Student: What is the target?

Tutor: A sulfotransferase family protein from a Gammaproteobacteria bacterium, possibly just one domain of it. The site combines loops, strands and helices.

Student: Here is the target sequence: MVQHPTRIFLLSHMRAYSSLIGHILGSHPEIDGYYEMHISYQNNRDLIKQETVYSQQESFKSGSHFLFDKLLHNKYKLNLQQLELKQPRILVTLRSPEKTIKSIIHLFQKKEQQRLYANPQEATKYYIQRLQQLSEFCQINSQLYYYFDAELIRSNSTAMLATLTQWLQLESPLNDQYQLFSKTGKSGAGDSSKSIQRGKIVTSTNSYSNIEISDELLESAEQAYRKFRSIMIEQSIEERSVN

And here is the starting nanobody, numbered sequentially along its chain: QVQLVESGGGLVQAGGSLRLSCAVSGRTVSDLVLGWFRQAPGKEREFVATITGKNGKTLYADSVKGRFTISRDTAKNMVFLQMNSLKIEDTALYYCAVGDPGSWNRRDPNSADNYWGQGTQVTVSS

How do they meet?

Tutor: Every structure and outcome here is computed, with nothing measured. The binder's CDR2 lies against target Ser142, Gln143 and the stretch from Ile233 to Glu239. Its CDR3 reaches target Gln81, Gln87, Arg89, Leu144 and Tyr146, among others.

Student: We swap binder residues and compare each mutant with the baseline, the best design so far. Is binding diminished in P101V+S103N?

Tutor: No, it is predicted to be enhanced, making this the baseline. In CDR3, Val101 keeps proline's backbone hydrogen bond to target Tyr146 but packs against Ile237 and Glu238 instead of that ring. Ser103 only rested against target Gln87; Asn103 bonds to it through the backbone and also hydrogen-bonds to Gln169. Binder Val33 and Trp104 gain contact with target Ile237, perhaps helping offset binder Lys54's lost salt bridge. Neither swap can take sole credit.

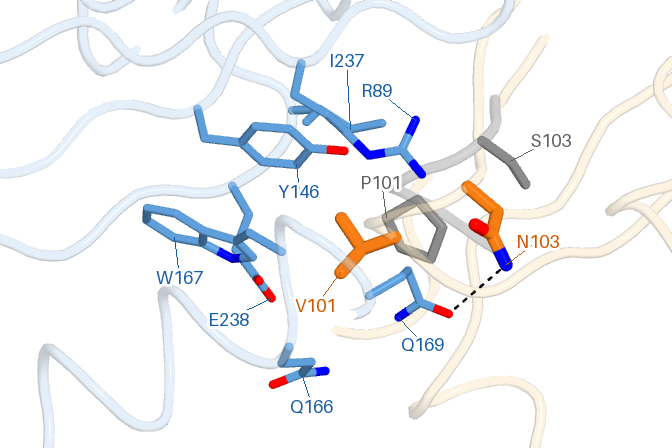
P101V+S103N near target Tyr146, Gln169, Ile237 and Glu238, with old side chains gray, new ones orange and target residues blue. In every panel, a dashed line is a polar contact in that particular model; the text counts only contacts that most of the models share.

Student: Can V101P+R107Y out-bind the baseline?

Tutor: No, it is predicted to fall far short, with no reliable pose. Proline returns to 101, and CDR3 loses Arg107, which lies against target Gln81 and Leu144 and hydrogen-bonds to Asn141 and the Ile140 backbone. The starting design accommodates proline, so I suspect tyrosine cannot reproduce arginine's bonds.

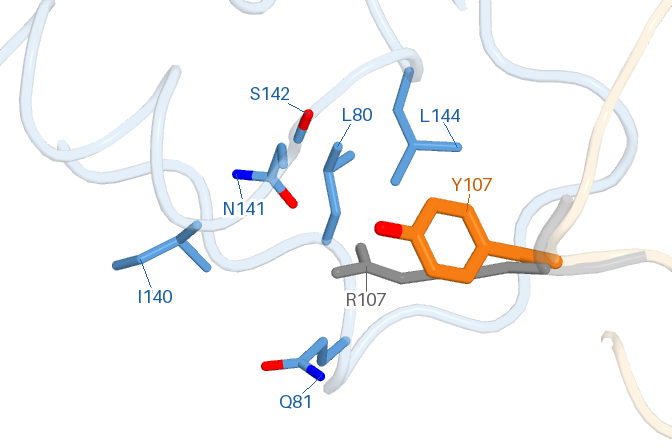
R107Y laid onto the earlier pose, near target Gln81, Ile140, Asn141 and Leu144.

Student: Would you keep V101L+S111Y or drop it?

Tutor: Drop it; predicted binding suffers badly, and no convincing complex forms. Leucine enlarges the side chain beside target Ile237 and Glu238, while tyrosine replaces a CDR3 serine hydrogen-bonded to target Gln87. Either could crowd its surroundings.

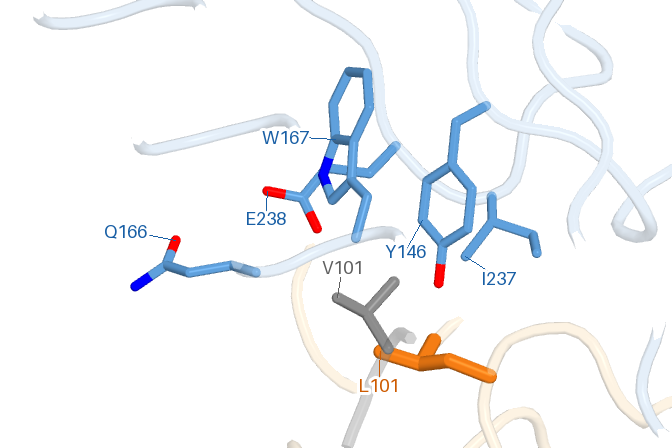
V101L near target Tyr146, Ile237 and Glu238.

Student: How does S111R affect affinity?

Tutor: Predicted affinity increases, so it joins the baseline. Arginine trades serine's hydrogen bond for packing against target Gln87. It also brings positive charge near target Arg89, and binder Asn103 loses its backbone bond to Gln87, so the contacts don't readily explain the gain.

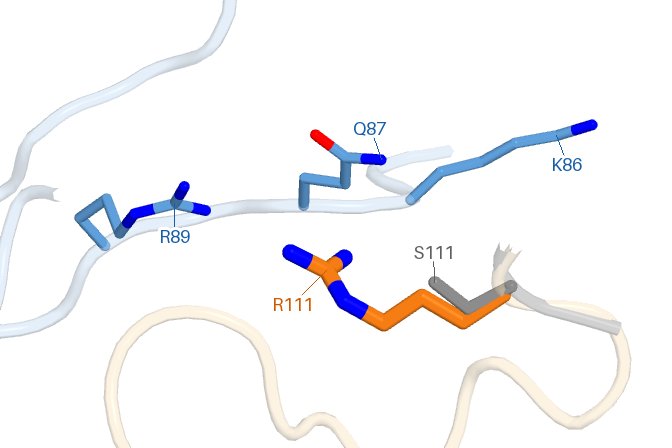
S111R near target Lys86, Gln87 and Arg89.

Student: True or false: K57T+D108L binds less tightly than the baseline.

Tutor: True, far less tightly by prediction, with no dependable pose. Lys57 in CDR2 forms a salt bridge with target Glu239 and hydrogen-bonds to Ser236 and the Ile233 backbone. Threonine lacks both the reach and the charge. Binder Asp108 only grazes target Gln87, making the lysine's loss the likelier cause.

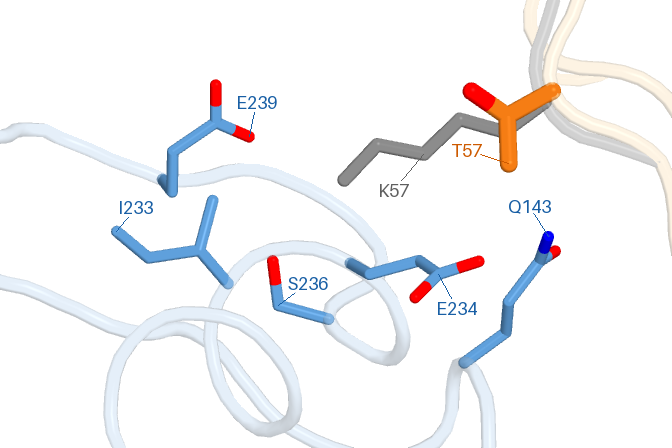
K57T laid onto the earlier pose, near target Ile233, Ser236 and Glu239.

Student: Hypothetically, would N105G+R111Y make the binder worse or better?

Tutor: Much worse, the prediction says, and its placement becomes uncertain. Asn105 only brushes target Gln87, Pro88 and Leu144, but glycine could loosen CDR3. Tyrosine replaces the flexible arginine against target Gln87 with a rigid ring. Both mutants with Tyr111 fare badly, though each carries another swap.

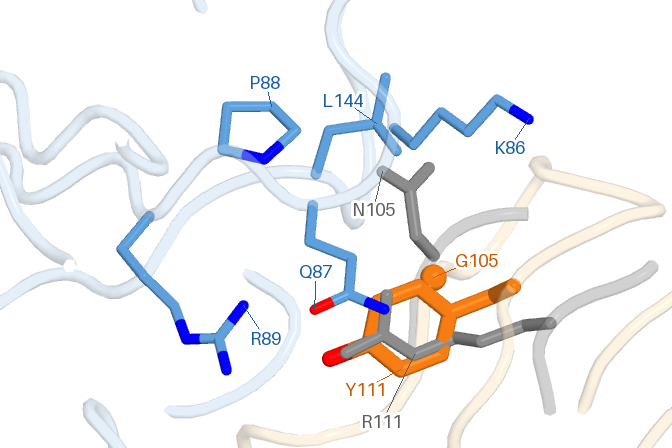
N105G+R111Y laid onto the earlier pose, near target Gln87, Pro88, Arg89 and Leu144.

Student: Is binding diminished in V101E+R107L?

Tutor: Yes, predicted binding drops sharply, leaving no trustworthy pose. Glutamate puts negative charge where valine touches target Ile237 and the acidic Glu238. Leucine's side chain cannot make Arg107's hydrogen bonds to target Ile140 and Asn141. Either change could be responsible.

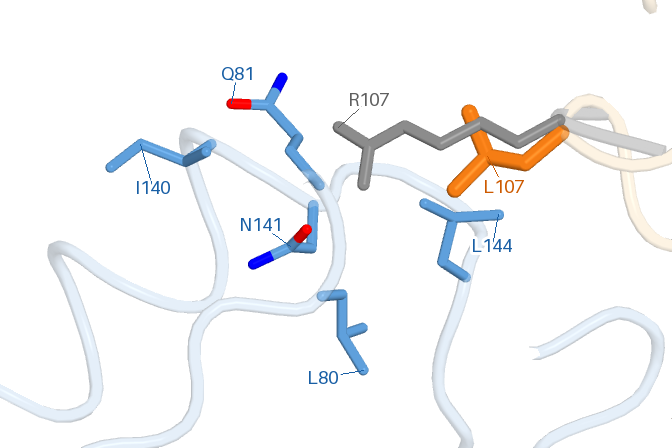
R107L laid onto the earlier pose, near target Gln81, Ile140, Asn141 and Leu144.

Student: Can T52R+D100S out-bind the baseline?

Tutor: No, it is expected to fall well short, and finds no clear docking position. Thr52 in CDR2 skims target Gln143 and Ile237, and Asp100 in CDR3 skims target Gln169. Such light contacts explain little, though arginine may be too large, or the aspartate may support the loop.

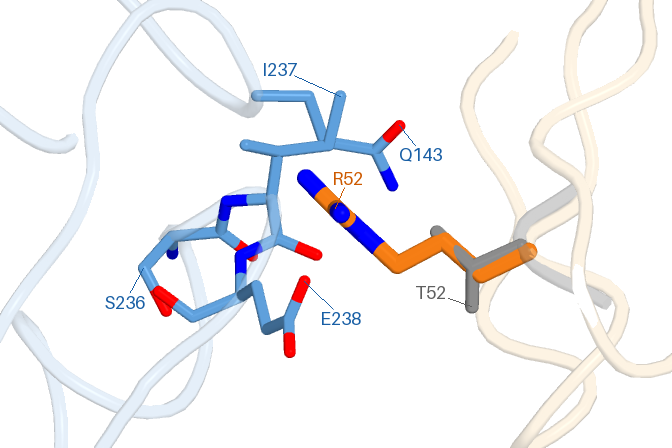
T52R laid onto the earlier pose, near target Gln143 and Ile237.

Student: Keep or drop V101E+R106V?

Tutor: Drop it; computed binding suffers greatly, without a credible pose. Glutamate again risks repelling target Glu238. In CDR3, Arg106 bonds to the target's Ser142 backbone and lies on Leu144; valine cannot make that bond and may be too short for the packing.

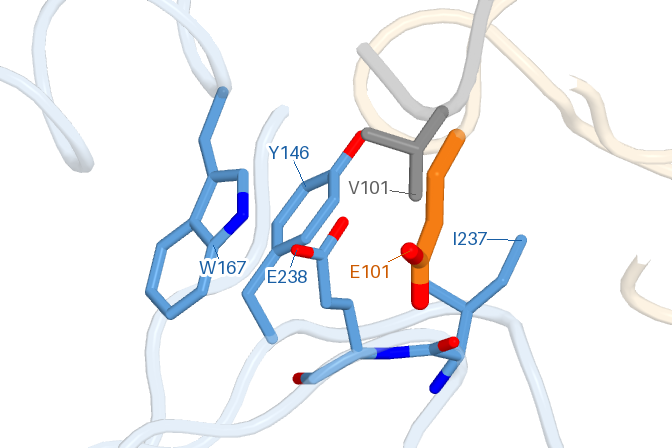
V101E near target Tyr146, Ile237 and Glu238.

Student: What does G102V+R106H do to affinity?

Tutor: Predicted affinity increases, and both swaps enter the baseline. Gly102 in CDR3 makes only glancing contact in the previous baseline. Val102 packs against target Trp167 and Gln169, plausibly filling spare room, and its backbone hydrogen-bonds to Gln87 and Arg89. His106 keeps the contact with target Leu144 but gives up the Ser142 bond. The mutant wins despite also losing binder Val101's bond to target Tyr146 and binder Asn103's hold on Gln169.

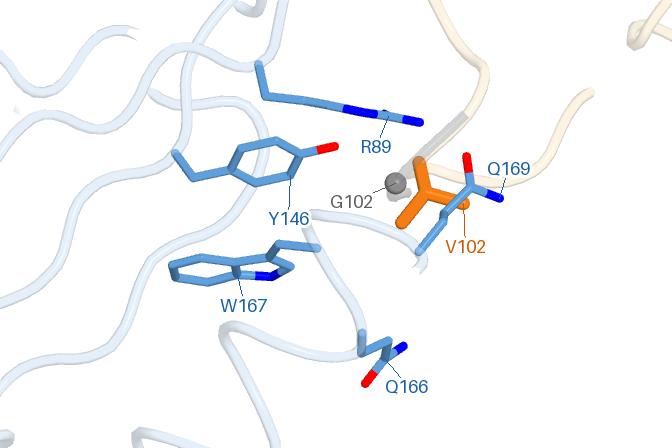
G102V near target Arg89, Trp167 and Gln169.

Student: True or false: T50I+V102T binds less tightly than the baseline.

Tutor: True, it is modelled as binding much less tightly. Ile50 in CDR2 turns a faint touch on target Gln143 into packing. Thr102, shaped like valine but polar, still sits against target Trp167 and Gln169 and adds a hydrogen bond to the latter. However, its backbone bonds to Gln87 and Arg89 disappear, and these may matter more than the additions.

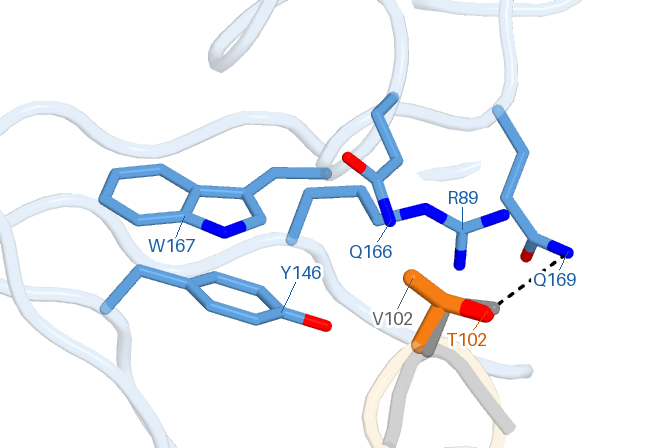
V102T near target Arg89, Trp167 and Gln169.

Student: Would L59Y+V102I make it worse or better?

Tutor: Far worse, by prediction. Tyr59 in CDR2 covers target Ser142 and Gln143 as leucine does. Ile102 retains contact with target Trp167 and Gln169 but loses both backbone bonds, perhaps because its extra carbon displaces the loop.

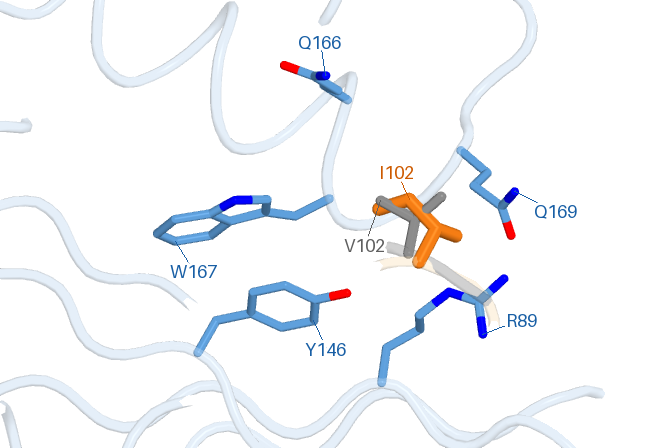
V102I near target Arg89, Trp167 and Gln169.

Student: Is binding diminished in V33I+N105S?

Tutor: Yes, heavily diminished in the model. Ile33 in CDR1 packs more fully against target Ile237, and Ser105 grazes target Leu144 just as asparagine does. Elsewhere, binder Val102's backbone bonds switch from target Gln87 and Arg89 to Tyr146, and binder Arg111 loses the hydrogen bond it makes to Gln87 in this baseline. New bonds from binder Thr50 and Val101 apparently don't compensate.

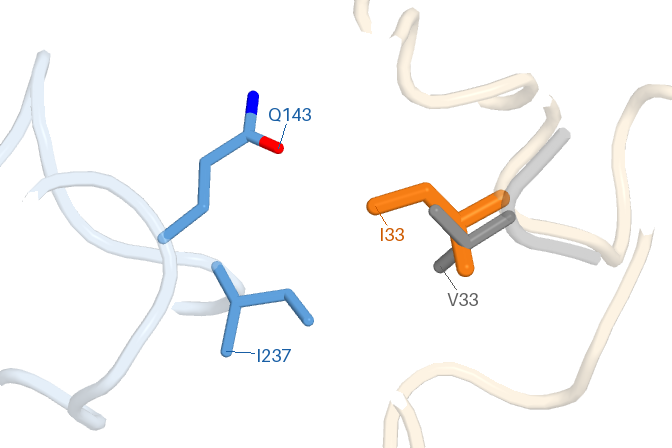
V33I near target Gln143 and Ile237.

Student: Can V102I alone out-bind the baseline?

Tutor: No, it is predicted to fall short. Isoleucine still touches target Gln169 but loses the Trp167 packing and both backbone bonds, suggesting a tight size limit. The decline is smaller than with L59Y+V102I, so Tyr59 probably adds a cost of its own there.

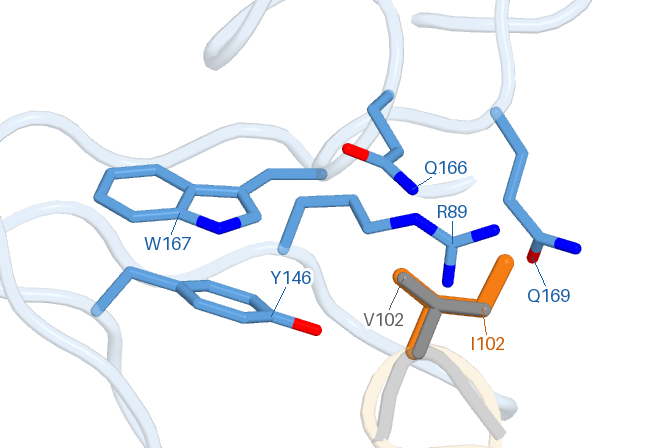
V102I near target Arg89, Trp167 and Gln169.

Student: Would you keep D31K or drop it?

Tutor: Either way; predicted binding hardly shifts, and the baseline retains aspartate. Neither side chain at this CDR1 position has a lasting target contact, which probably explains why reversing the charge matters so little.

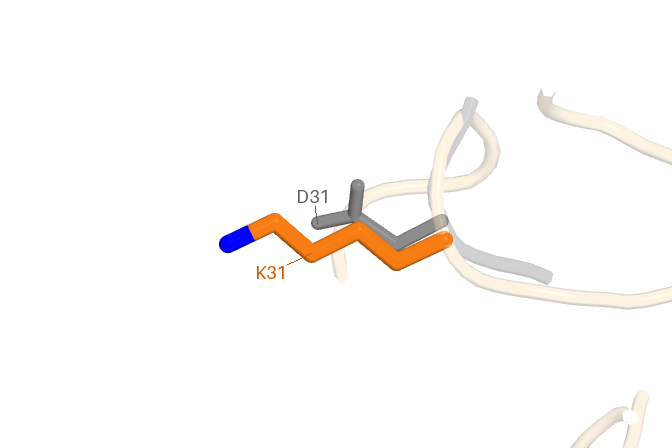
D31K, with no target residue close enough to be drawn.

Student: How does L59I+R111K affect affinity?

Tutor: Expected affinity decreases steeply, and no pose is well supported. Isoleucine branches closer to the backbone than leucine, which may spoil the fit against target Ser142 and Gln143. Lysine keeps arginine's charge but may miss its hydrogen bond to target Gln87. The two effects can't be separated.

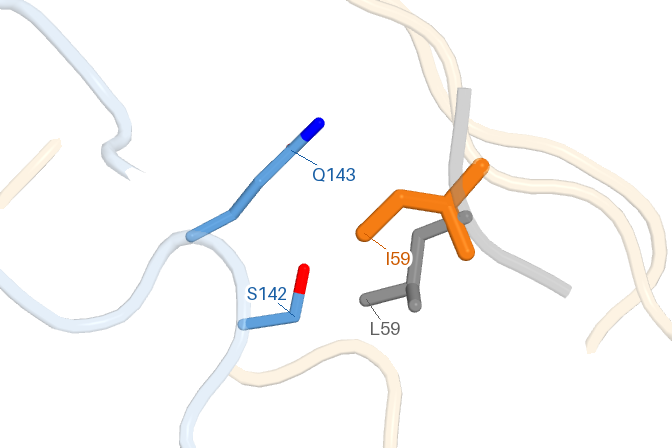
L59I near target Ser142 and Gln143.

Student: True or false: N103T+R111Q binds less tightly than the baseline.

Tutor: True, predicted binding is weaker. Thr103, like the asparagine, makes only marginal contact. Gln111 merely brushes target Gln87, where arginine forms a hydrogen bond. Binder Val102 again loses its backbone bonds to target Gln87 and Arg89, while binder Val101 regains its bond to Tyr146.

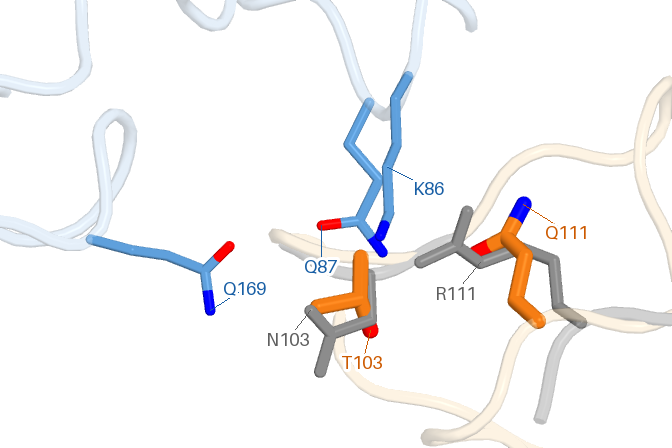
N103T+R111Q near target Lys86, Gln87 and Gln169.

Student: Which design comes out best overall?

Tutor: The one carrying P101V+G102V+S103N+R106H+S111R, all in CDR3. Its predicted binding is far better than the start's, and its interface is modelled with confidence.

Its sequence is: QVQLVESGGGLVQAGGSLRLSCAVSGRTVSDLVLGWFRQAPGKEREFVATITGKNGKTLYADSVKGRFTISRDTAKNMVFLQMNSLKIEDTALYYCAVGDVVNWNHRDPNRADNYWGQGTQVTVSS

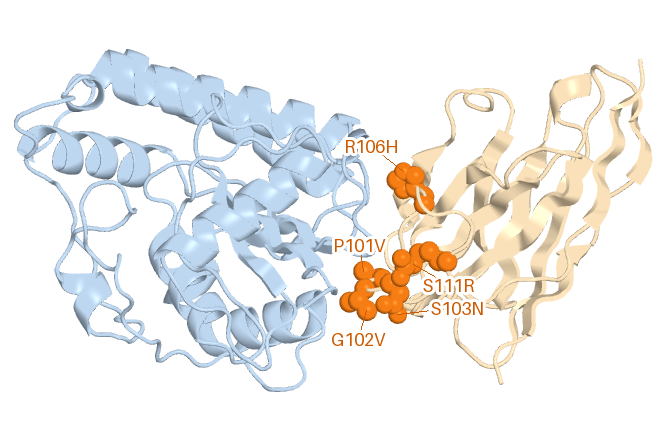
The final complex, with the target pale blue, the binder pale orange and side chains that differ from the start as orange spheres.

Student: So what does this target want from a binder?

Tutor: The predictions favor two long, positive anchors: binder Lys57 reaching target Glu239, Ser236 and Ile233, and binder Arg107 bonding to target Ile140 and Asn141. They favor nonpolar packing from binder Leu59 on target Ser142 and Gln143, and from binder Val101 and Trp104 on target Ile237. Binder His106 suffices against target Leu144, and arginine at 111 suits target Gln87.

Binder position 102 does best with valine, compact enough to rest on target Trp167 and Gln169 while its backbone bonds to Gln87 and Arg89. Every mutant that gives up that pair of bonds is predicted to bind worse, even when it gains contacts elsewhere.

Avoid isoleucine at 102. With less certainty, because these swaps come in pairs, avoid threonine there, glutamate or leucine at 101, tyrosine at 111, and replacing Leu59 or either anchor.